Side-chain substitutions in a minibinder against a mycobacterial ESAT-6-like protein

The surface covered by the binder ran along two helices of an ESAT-6-like protein from Mycobacteriaceae and took in the loop between them. It was largely hydrophobic, with polar and charged side chains interspersed, and the 92-residue minibinder lay against it with three helices. All structures and binding effects described here were computed, and none should be taken as an experimental finding.

Target sequence: MGMDNSLRVDPDVLDHGAAQLHAAHDAIQAALSRAHDSHETLQGAWRGRTADVGAQMWTDVHDKFRRHLDALADNATKLSVAAGLYRGQDASSGADIAQQM

Starting binder sequence: SARRILRLMEQHARLSREVVDLSKAGGPPGYRSYGKAMEGFVDDVEEAIERFRRKLDAAPDDDFEEQDRLSDEAGEALFEALRRFARRPDRL

Co-folded model of the target and the binder:
């Protein structure tokens, strides 16, 4: 029952879902990187403010953002790993059937 | 210059809004909560930009001392927005 997963799980649907989640995560990370770079450019324009408390505050805030996104990325990675495991199980099932034939 | 700082603040707000929009558009609830948390920061920055632009437009073009003061004021408003955001709890 639990070993026959070829009819219960469509690896292509799971792969598509995993790919969509990774694409969304990558887009958010890229956007955050651009926002970070724009803040660093802005800080440089305030000439002579390199020891400014504000620059340190942005660094702290950006680190908090990055750590939060990294935690969410772990969840996306688990889904991608799950997709790979289901595809591996499907390949094993197909090999068993071919061997019987 | 003050006009360059204004343009850089506008660019930063636009790019930060992109993070908000992408985070809210779809995917796991954690991404939407992330987007909502950042939205408040971006709203504060946009308000600071509008105030800065309005005051800068009213300032004489050759009053560099006033323009520098307005730039510092805008910087302080950004620091306040960062401080308010840093005190917000992480939403998961």
């Amino acid at each position: 029952m639990g070993m026959d997963n070829s009819l219960r799980v469509d690896p292509d649907v799971l792969d598509h879902g995993a790919a969509q989640l990774h694409a969304a995560h990558d887009a958010i990370q890229a956007a955050l990187s651009r926002a970070h770079d724009s803040h660093e450019t802005l800080q440089g324009a305030w000439r002579g403010r390199t020891a400014d408390v504000g620059a340190q505050m942005w660094t702290d805030v950006h680190d908090k953002f990055r750590r939060h996104l990294d935690a969410l990325a772990d969840n996306a990675t688990k889904l991608s790993v799950a997709a790979g495991l289901y595809r591996g199980q499907d390949a094993s099932s197909g090999a068993d059937i071919a061997q019987q034939m | 210059s003050a006009r360059r700082i204004l343009r850089l603040m506008e660019q930063h707000a636009r790019l930060s809004r992109e993070v908000v929009d992408l985070s809210k558009a779809g995917g796991p609830p954690g991404y939407r909560s992330y987007g909502k948390a950042m939205e408040g920061f971006v709203d504060d920055v946009e308000e600071a930009i509008e105030r800065f632009r309005r005051k800068l437009d009213a300032a004489p073009d050759d009053d560099f001392e006033e323009q520098d003061r307005l730039s510092d004021e805008a910087g302080e408003a950004l620091f306040e927005a960062l401080r308010r955001f840093a005190r917000r709890p992480d939403r998961l």

Each mutant was made from the best design so far, the incumbent, and compared with it. Substitutions always refer to the binder, and target residues are identified as such.

(1) L15I altered a first-helix leucine that rested on target R34 and A35. Introducing it was predicted to leave binding intact, and the starting design remained the incumbent. Isoleucine met the same residues, suggesting that either branching pattern fitted. A salt bridge from binder D72 to target R49 disappeared without evident cost.

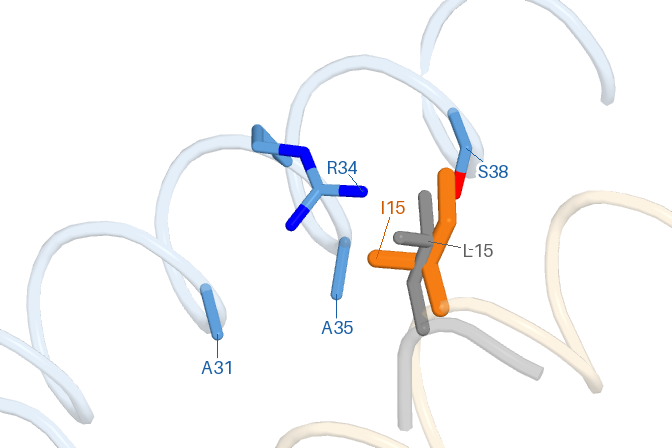
L15I, with the old side chain in gray, the new one in orange and target A31, R34, A35 and S38 in blue. In every panel, a dashed line is a polar contact in that particular model; the text goes by what most predictions agree on, which may be fewer bonds.

(2) Y34L+D72R replaced a second-helix tyrosine lying against target F65 and H68, and the third-helix aspartate paired with target R49. Together they improved predicted binding, and the mutant became the incumbent. L34 kept the tyrosine's partners and added target L69, while R72 made no lasting contact. Binder Y31 gained packing against target L21 and A24 and a hydrogen bond to the L21 backbone. The smaller leucine may have let the helix settle, although neither substitution was tested alone.

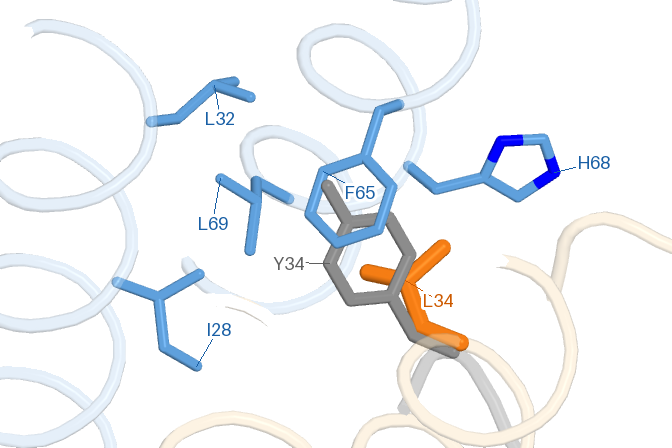
Y34L with target I28, L32, F65, H68 and L69.

(3) S23A+F41I changed a first-helix serine that grazed target I28 and F65, and a second-helix phenylalanine resting on target W58. The computed verdict was inconsequential, and neither was kept. A23 grazed only I28, I41 had no steady partner, and binder Y31 lost its hold on target L21. New contacts from binder F79 to target W46 and V53, and from binder L82 to target V61, may have compensated.

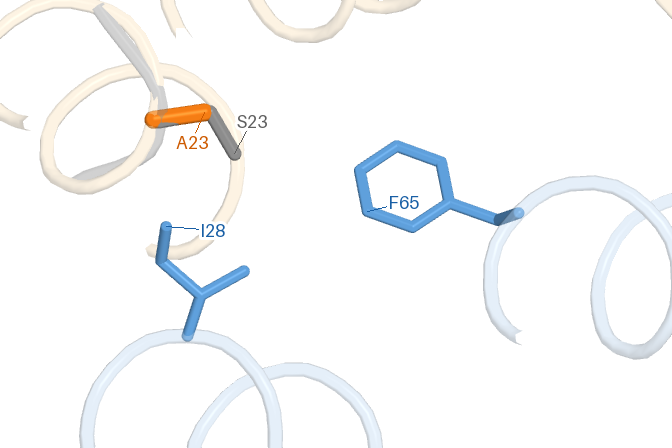
S23A with target I28 and F65.

(4) I5V shortened a first-helix residue that leaned on target W46. Its predicted effect was neutral, and the incumbent stood. Valine still reached W46 and also met target A45, so a smaller hydrophobic group apparently sufficed.

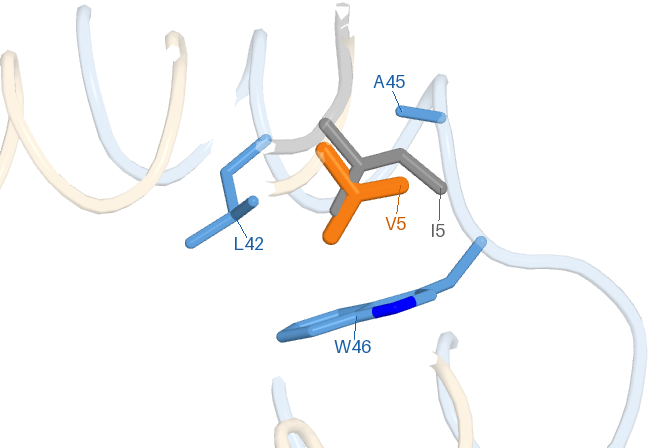
I5V with target L42, A45 and W46.

(5) P28D replaced a loop proline packed against target L21. Introducing it was predicted to raise binding, and it was carried forward. Aspartate only brushed target L21 and L72, while binder Y31 gained contact with target H25. The aspartate's own contacts did not explain the gain; a less constrained loop may have seated Y31 better.

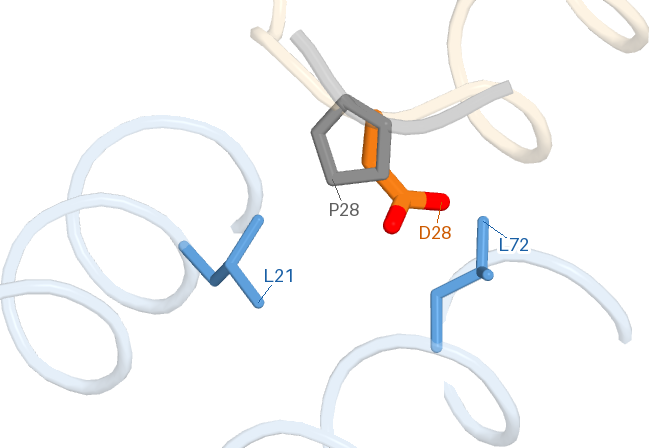
P28D with target L21 and L72.

(6) G26W placed tryptophan at a first-helix glycine that scarcely reached target L21 and A24. In this binder it impaired predicted binding and was discarded. Tryptophan packed against both residues, but binder Y31 lost them, along with its hydrogen bond. The large ring probably competed for space that the tyrosine used more effectively.

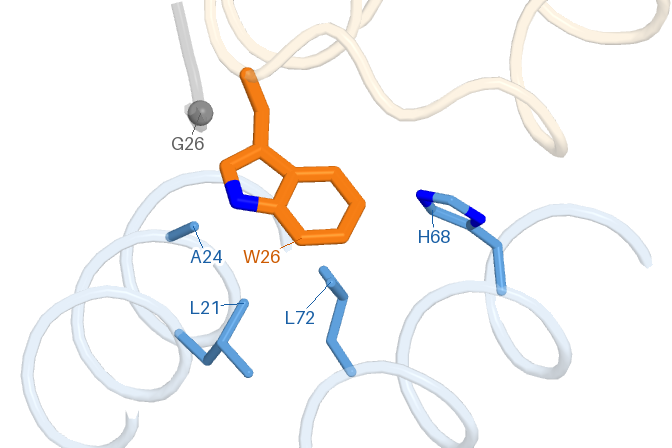
G26W with target L21, A24, H68 and L72.

(7) Y31W exchanged the second-helix tyrosine that bonded to the target L21 backbone and lay among target L21, A24, H25, I28, L69 and L72. The computed verdict was detrimental, so tyrosine stayed. Tryptophan retained I28, L69 and L72 but gave up the rest, instead touching target H68 and bonding to its backbone. Tyrosine's shape and terminal hydroxyl seemed better suited to bridging the two target helices.

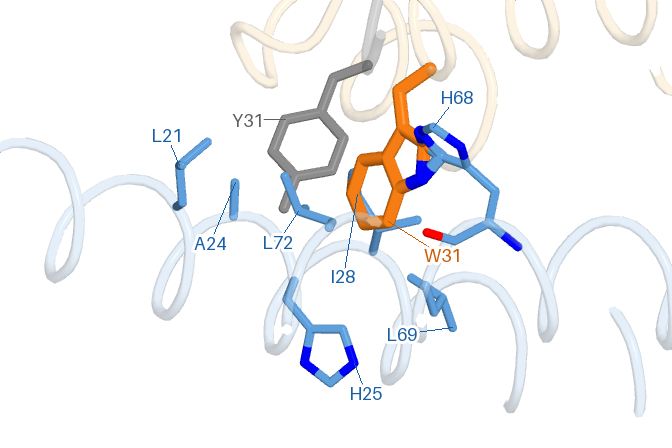
Y31W with target L21, A24, H25, I28, H68, L69 and L72.

(8) D90E lengthened a third-helix aspartate in marginal contact with target H68. The effect was neutral for modelled binding, and it was not retained. Glutamate found no steady partner, presumably leaving its charge in solvent.

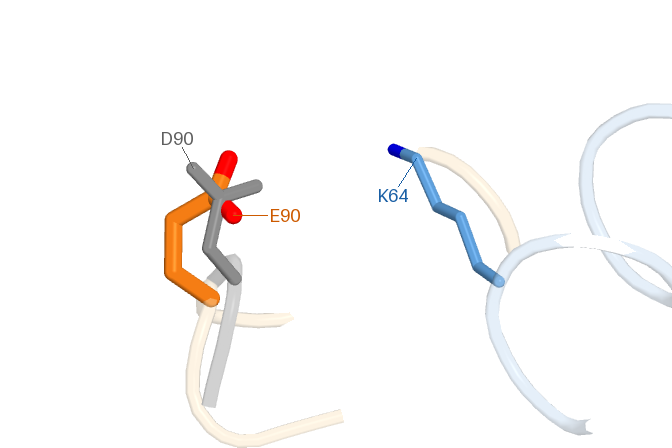
D90E with target K64.

(9) Q11R+G75S altered a first-helix glutamine and a third-helix glycine, which skimmed target S38 and W46 respectively. Introducing the pair was expected to leave binding intact, and the incumbent stood. R11 remained peripheral, S75 packed against W46, and binder S71 formed a hydrogen bond to that tryptophan. These small polar contacts may have done little more than replace water.

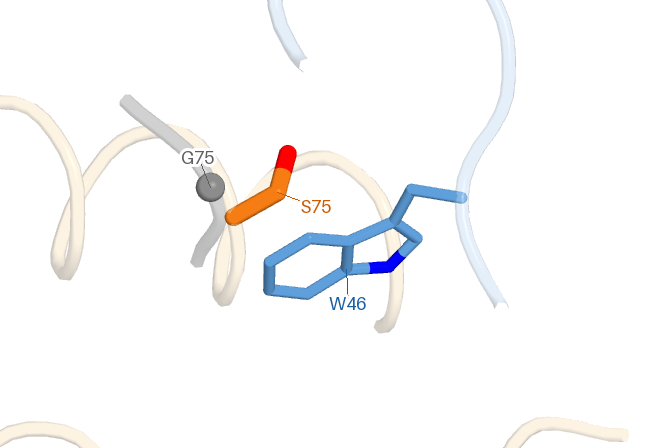
G75S with target W46.

(10) Q11R+F85L combined the same substitution near target S38 with replacement of a third-helix phenylalanine resting on target V61. Together they had no appreciable effect on predicted binding and were set aside. Arginine again only skimmed S38, and leucine kept the V61 contact, which apparently needed no aromatic ring.

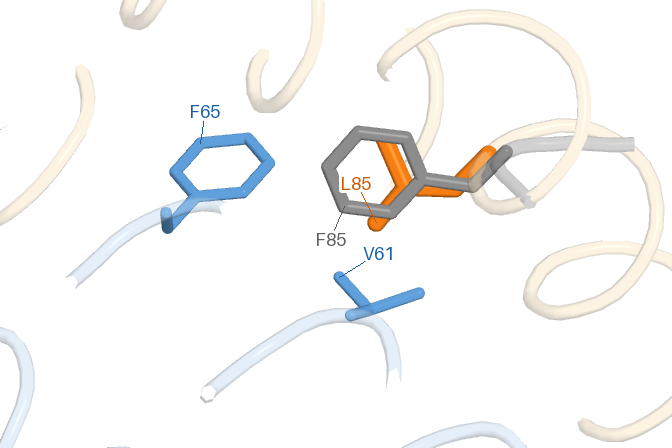
F85L with target V61 and F65.

(11) S23I+A86Y enlarged the serine near target I28 and F65 and a third-helix alanine that lightly touched target V61 and K64. The mutant was computed to be detrimental and was rejected. I23 packed against I28 and F65, and Y86 against target D60 and V61, yet binder Y31 lost its hydrogen bond and its packing with target L21 and A24. Added bulk at either site may have shifted the binder. The same losses accompanied G26W, whereas the neutral S23A+F41I had spared the A24 contact.

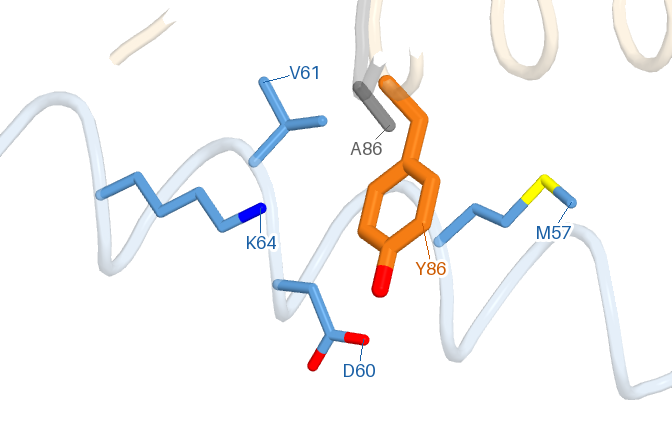
A86Y with target M57, D60, V61 and K64.

(12) E76D shortened a third-helix glutamate at the fringe of target T50. Its predicted effect was neutral, and glutamate stayed. Aspartate was equally peripheral and carried the same charge, which probably accounted for the tolerance.

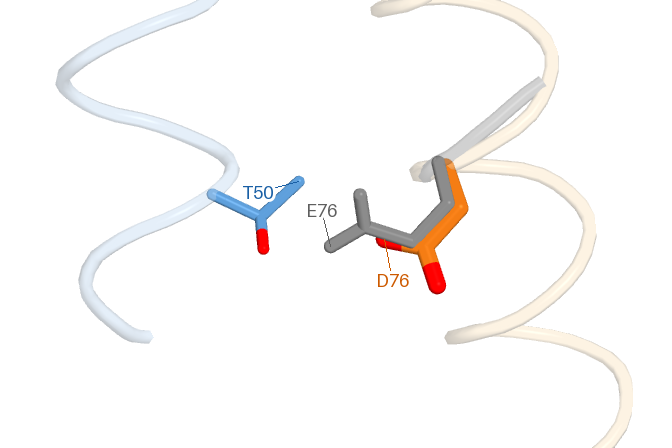
E76D with target T50.

(13) P89L replaced a proline late in the third helix that had no steady target contact. Introducing it was predicted to raise binding, and the mutant became the incumbent. Leucine packed against target V61, K64 and F65, and its backbone formed a hydrogen bond with target H68. Binder F85 also reached target F65, binder D90 paired with target K64, and binder D28 settled on target L21. The gain plausibly combined new hydrophobic burial with relief from proline's backbone constraint.

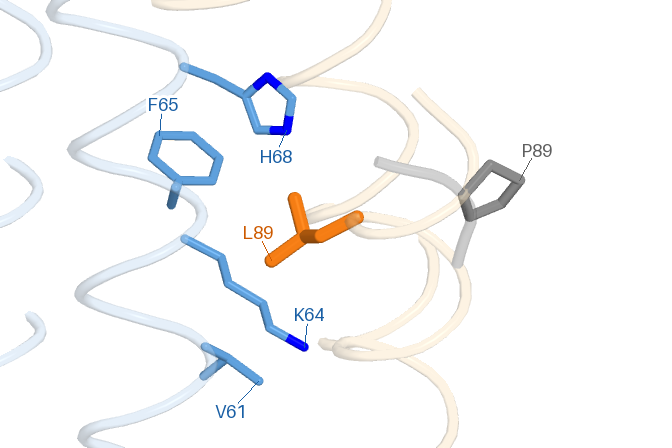
P89L with target V61, K64, F65 and H68, the old binder superimposed on the new pose.

(14) L15Y put an aromatic ring in place of the leucine on target R34 and A35. In this binder it left predicted binding about the same and was not adopted. Tyrosine kept both contacts and extended to target S38. Taken with L15I, this suggested an open site that accepted several shapes.

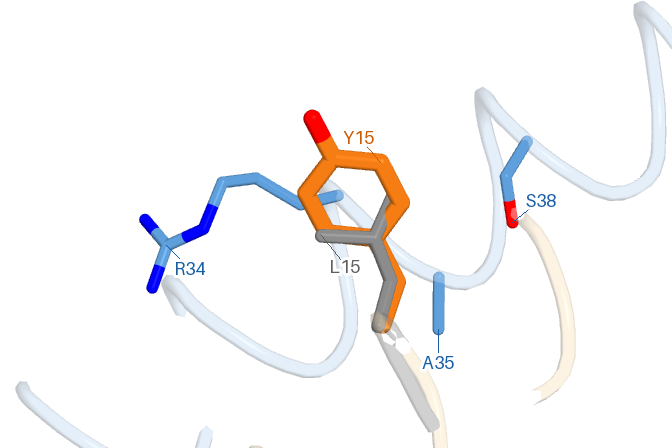
L15Y with target R34, A35 and S38.

(15) L22M+A86E changed a first-helix leucine on target A27 and the alanine bordering target D60, V61 and K64. The computed verdict was inconsequential, and the incumbent stood. M22 added target I28. E86 packed against V61 and formed a salt bridge with K64, but lay close to the like-charged D60, so attraction and repulsion may have cancelled. Binder H12 also lost a hydrogen bond to target H39.

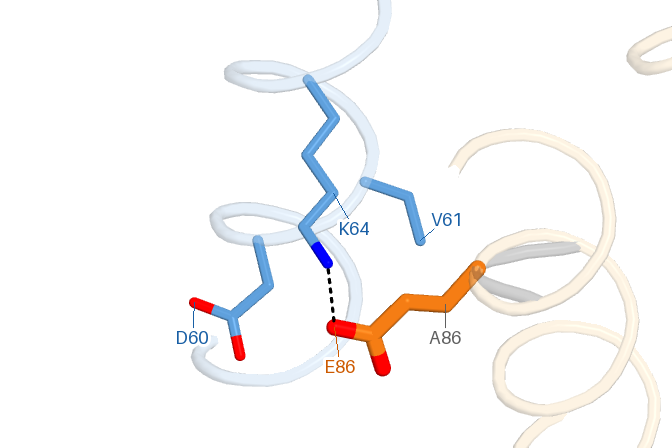
A86E with target D60, V61 and K64.

(16) F85L was tested alone, now that the phenylalanine touched both target V61 and F65. The effect was neutral for predicted binding, and phenylalanine stayed. Leucine held V61 but lost F65, while binder L82 gained V61. Neighbouring side chains probably covered this patch well enough.

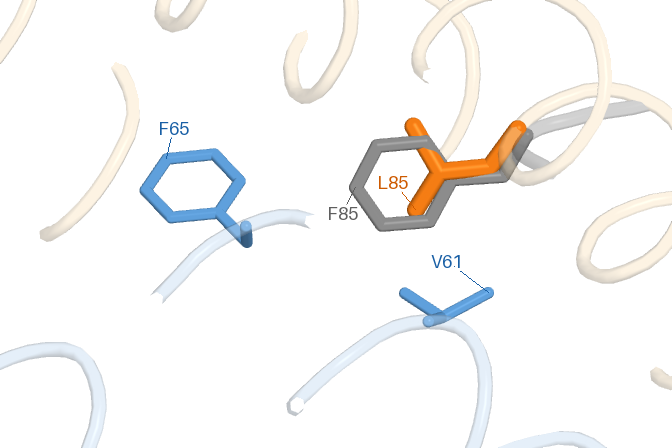
F85L with target V61 and F65.

(17) D90A removed the carboxylate paired with target K64. Introducing it was predicted to leave binding intact, and it was not carried forward. Alanine made no steady contact, and binder L89 lost its K64 packing and its hydrogen bond to target H68. These interactions therefore seemed dispensable, pointing to target V61 and F65 as the leucine's more important partners.

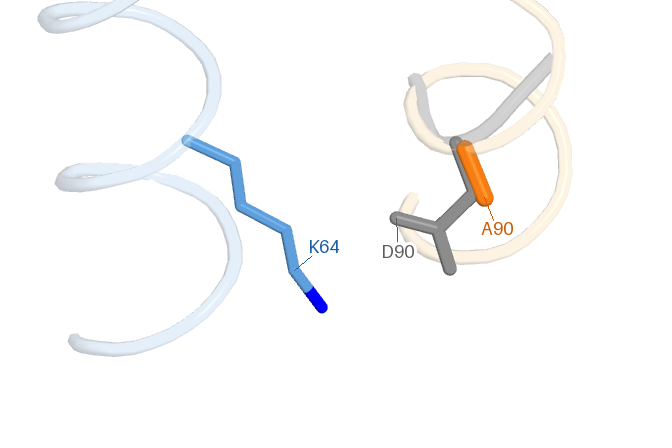
D90A with target K64.

(18) H12W replaced a first-helix histidine that lay against target H39 and W58 and hydrogen-bonded to target S38, H39 and the A35 backbone. In this binder it had no clear effect on modelled binding, and histidine was retained. Tryptophan lost the hydrogen bonds but kept the packing and added target L42, so greater burial may have offset the polar losses.

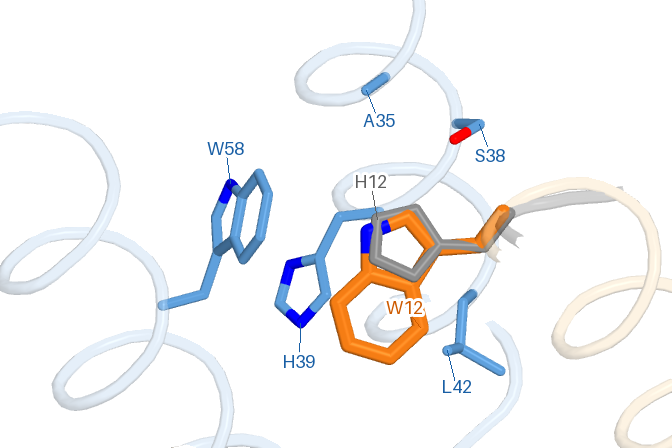
H12W with target A35, S38, H39, L42 and W58.

(19) L8F enlarged a first-helix leucine resting on target T41 and L42. The computed verdict was inconsequential, and leucine stayed. Phenylalanine kept both partners and reached target A45, but leucine apparently already buried the useful surface.

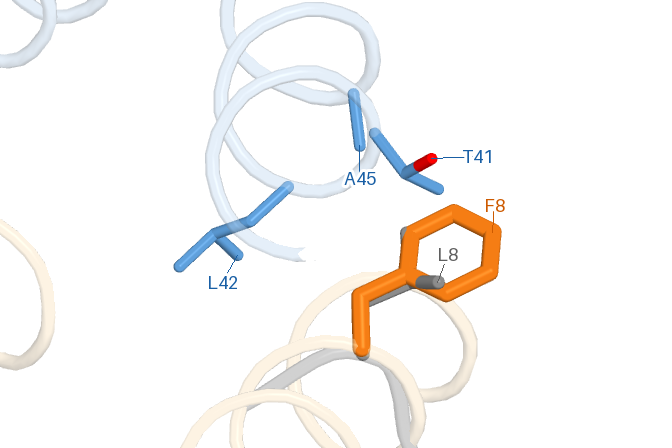
L8F with target T41, L42 and A45.

The best design overall was the incumbent established by mutant 13. It carried P28D+Y34L+D72R+P89L and was predicted to bind far better than the starting design, with a confidently modelled interface.

Final binder sequence: SARRILRLMEQHARLSREVVDLSKAGGDPGYRSLGKAMEGFVDDVEEAIERFRRKLDAAPDDDFEEQDRLSREAGEALFEALRRFARRLDRL

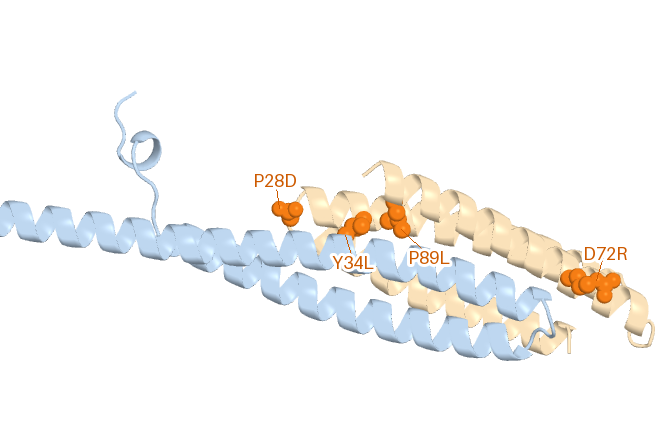
The final complex, with the target in pale blue, the binder in pale orange and side chains that differ from the start as orange spheres.

The predictions favored a binder seated at both ends of the target's long hydrophobic face. At one end, binder I5, L8, M9 and L78 covered the region around target L42 and W46. Through the middle, binder V19, M38, F41, F79 and L82 covered the surface around target M57, W58 and F65, and binder E18 paired with target R34, although most of these positions were never varied. The clearest preferences lay at the other end: tyrosine at binder position 31 to span both target helices, leucine at 89 to cover target V61 and F65, and aspartate over proline at 28. Leucine at 34 was favored in combination with arginine at 72.

Binder positions 5, 8, 12, 15 and 85 accepted other hydrophobic or aromatic side chains without predicted gain, and salt bridges to target K64 appeared to matter little. The predictions disfavored tryptophan at binder position 26 or 31 and the combined enlargement S23I+A86Y. Each made new contacts while drawing residue 31 away from target L21 and A24, which suggested avoiding added bulk that disturbs this tyrosine's site.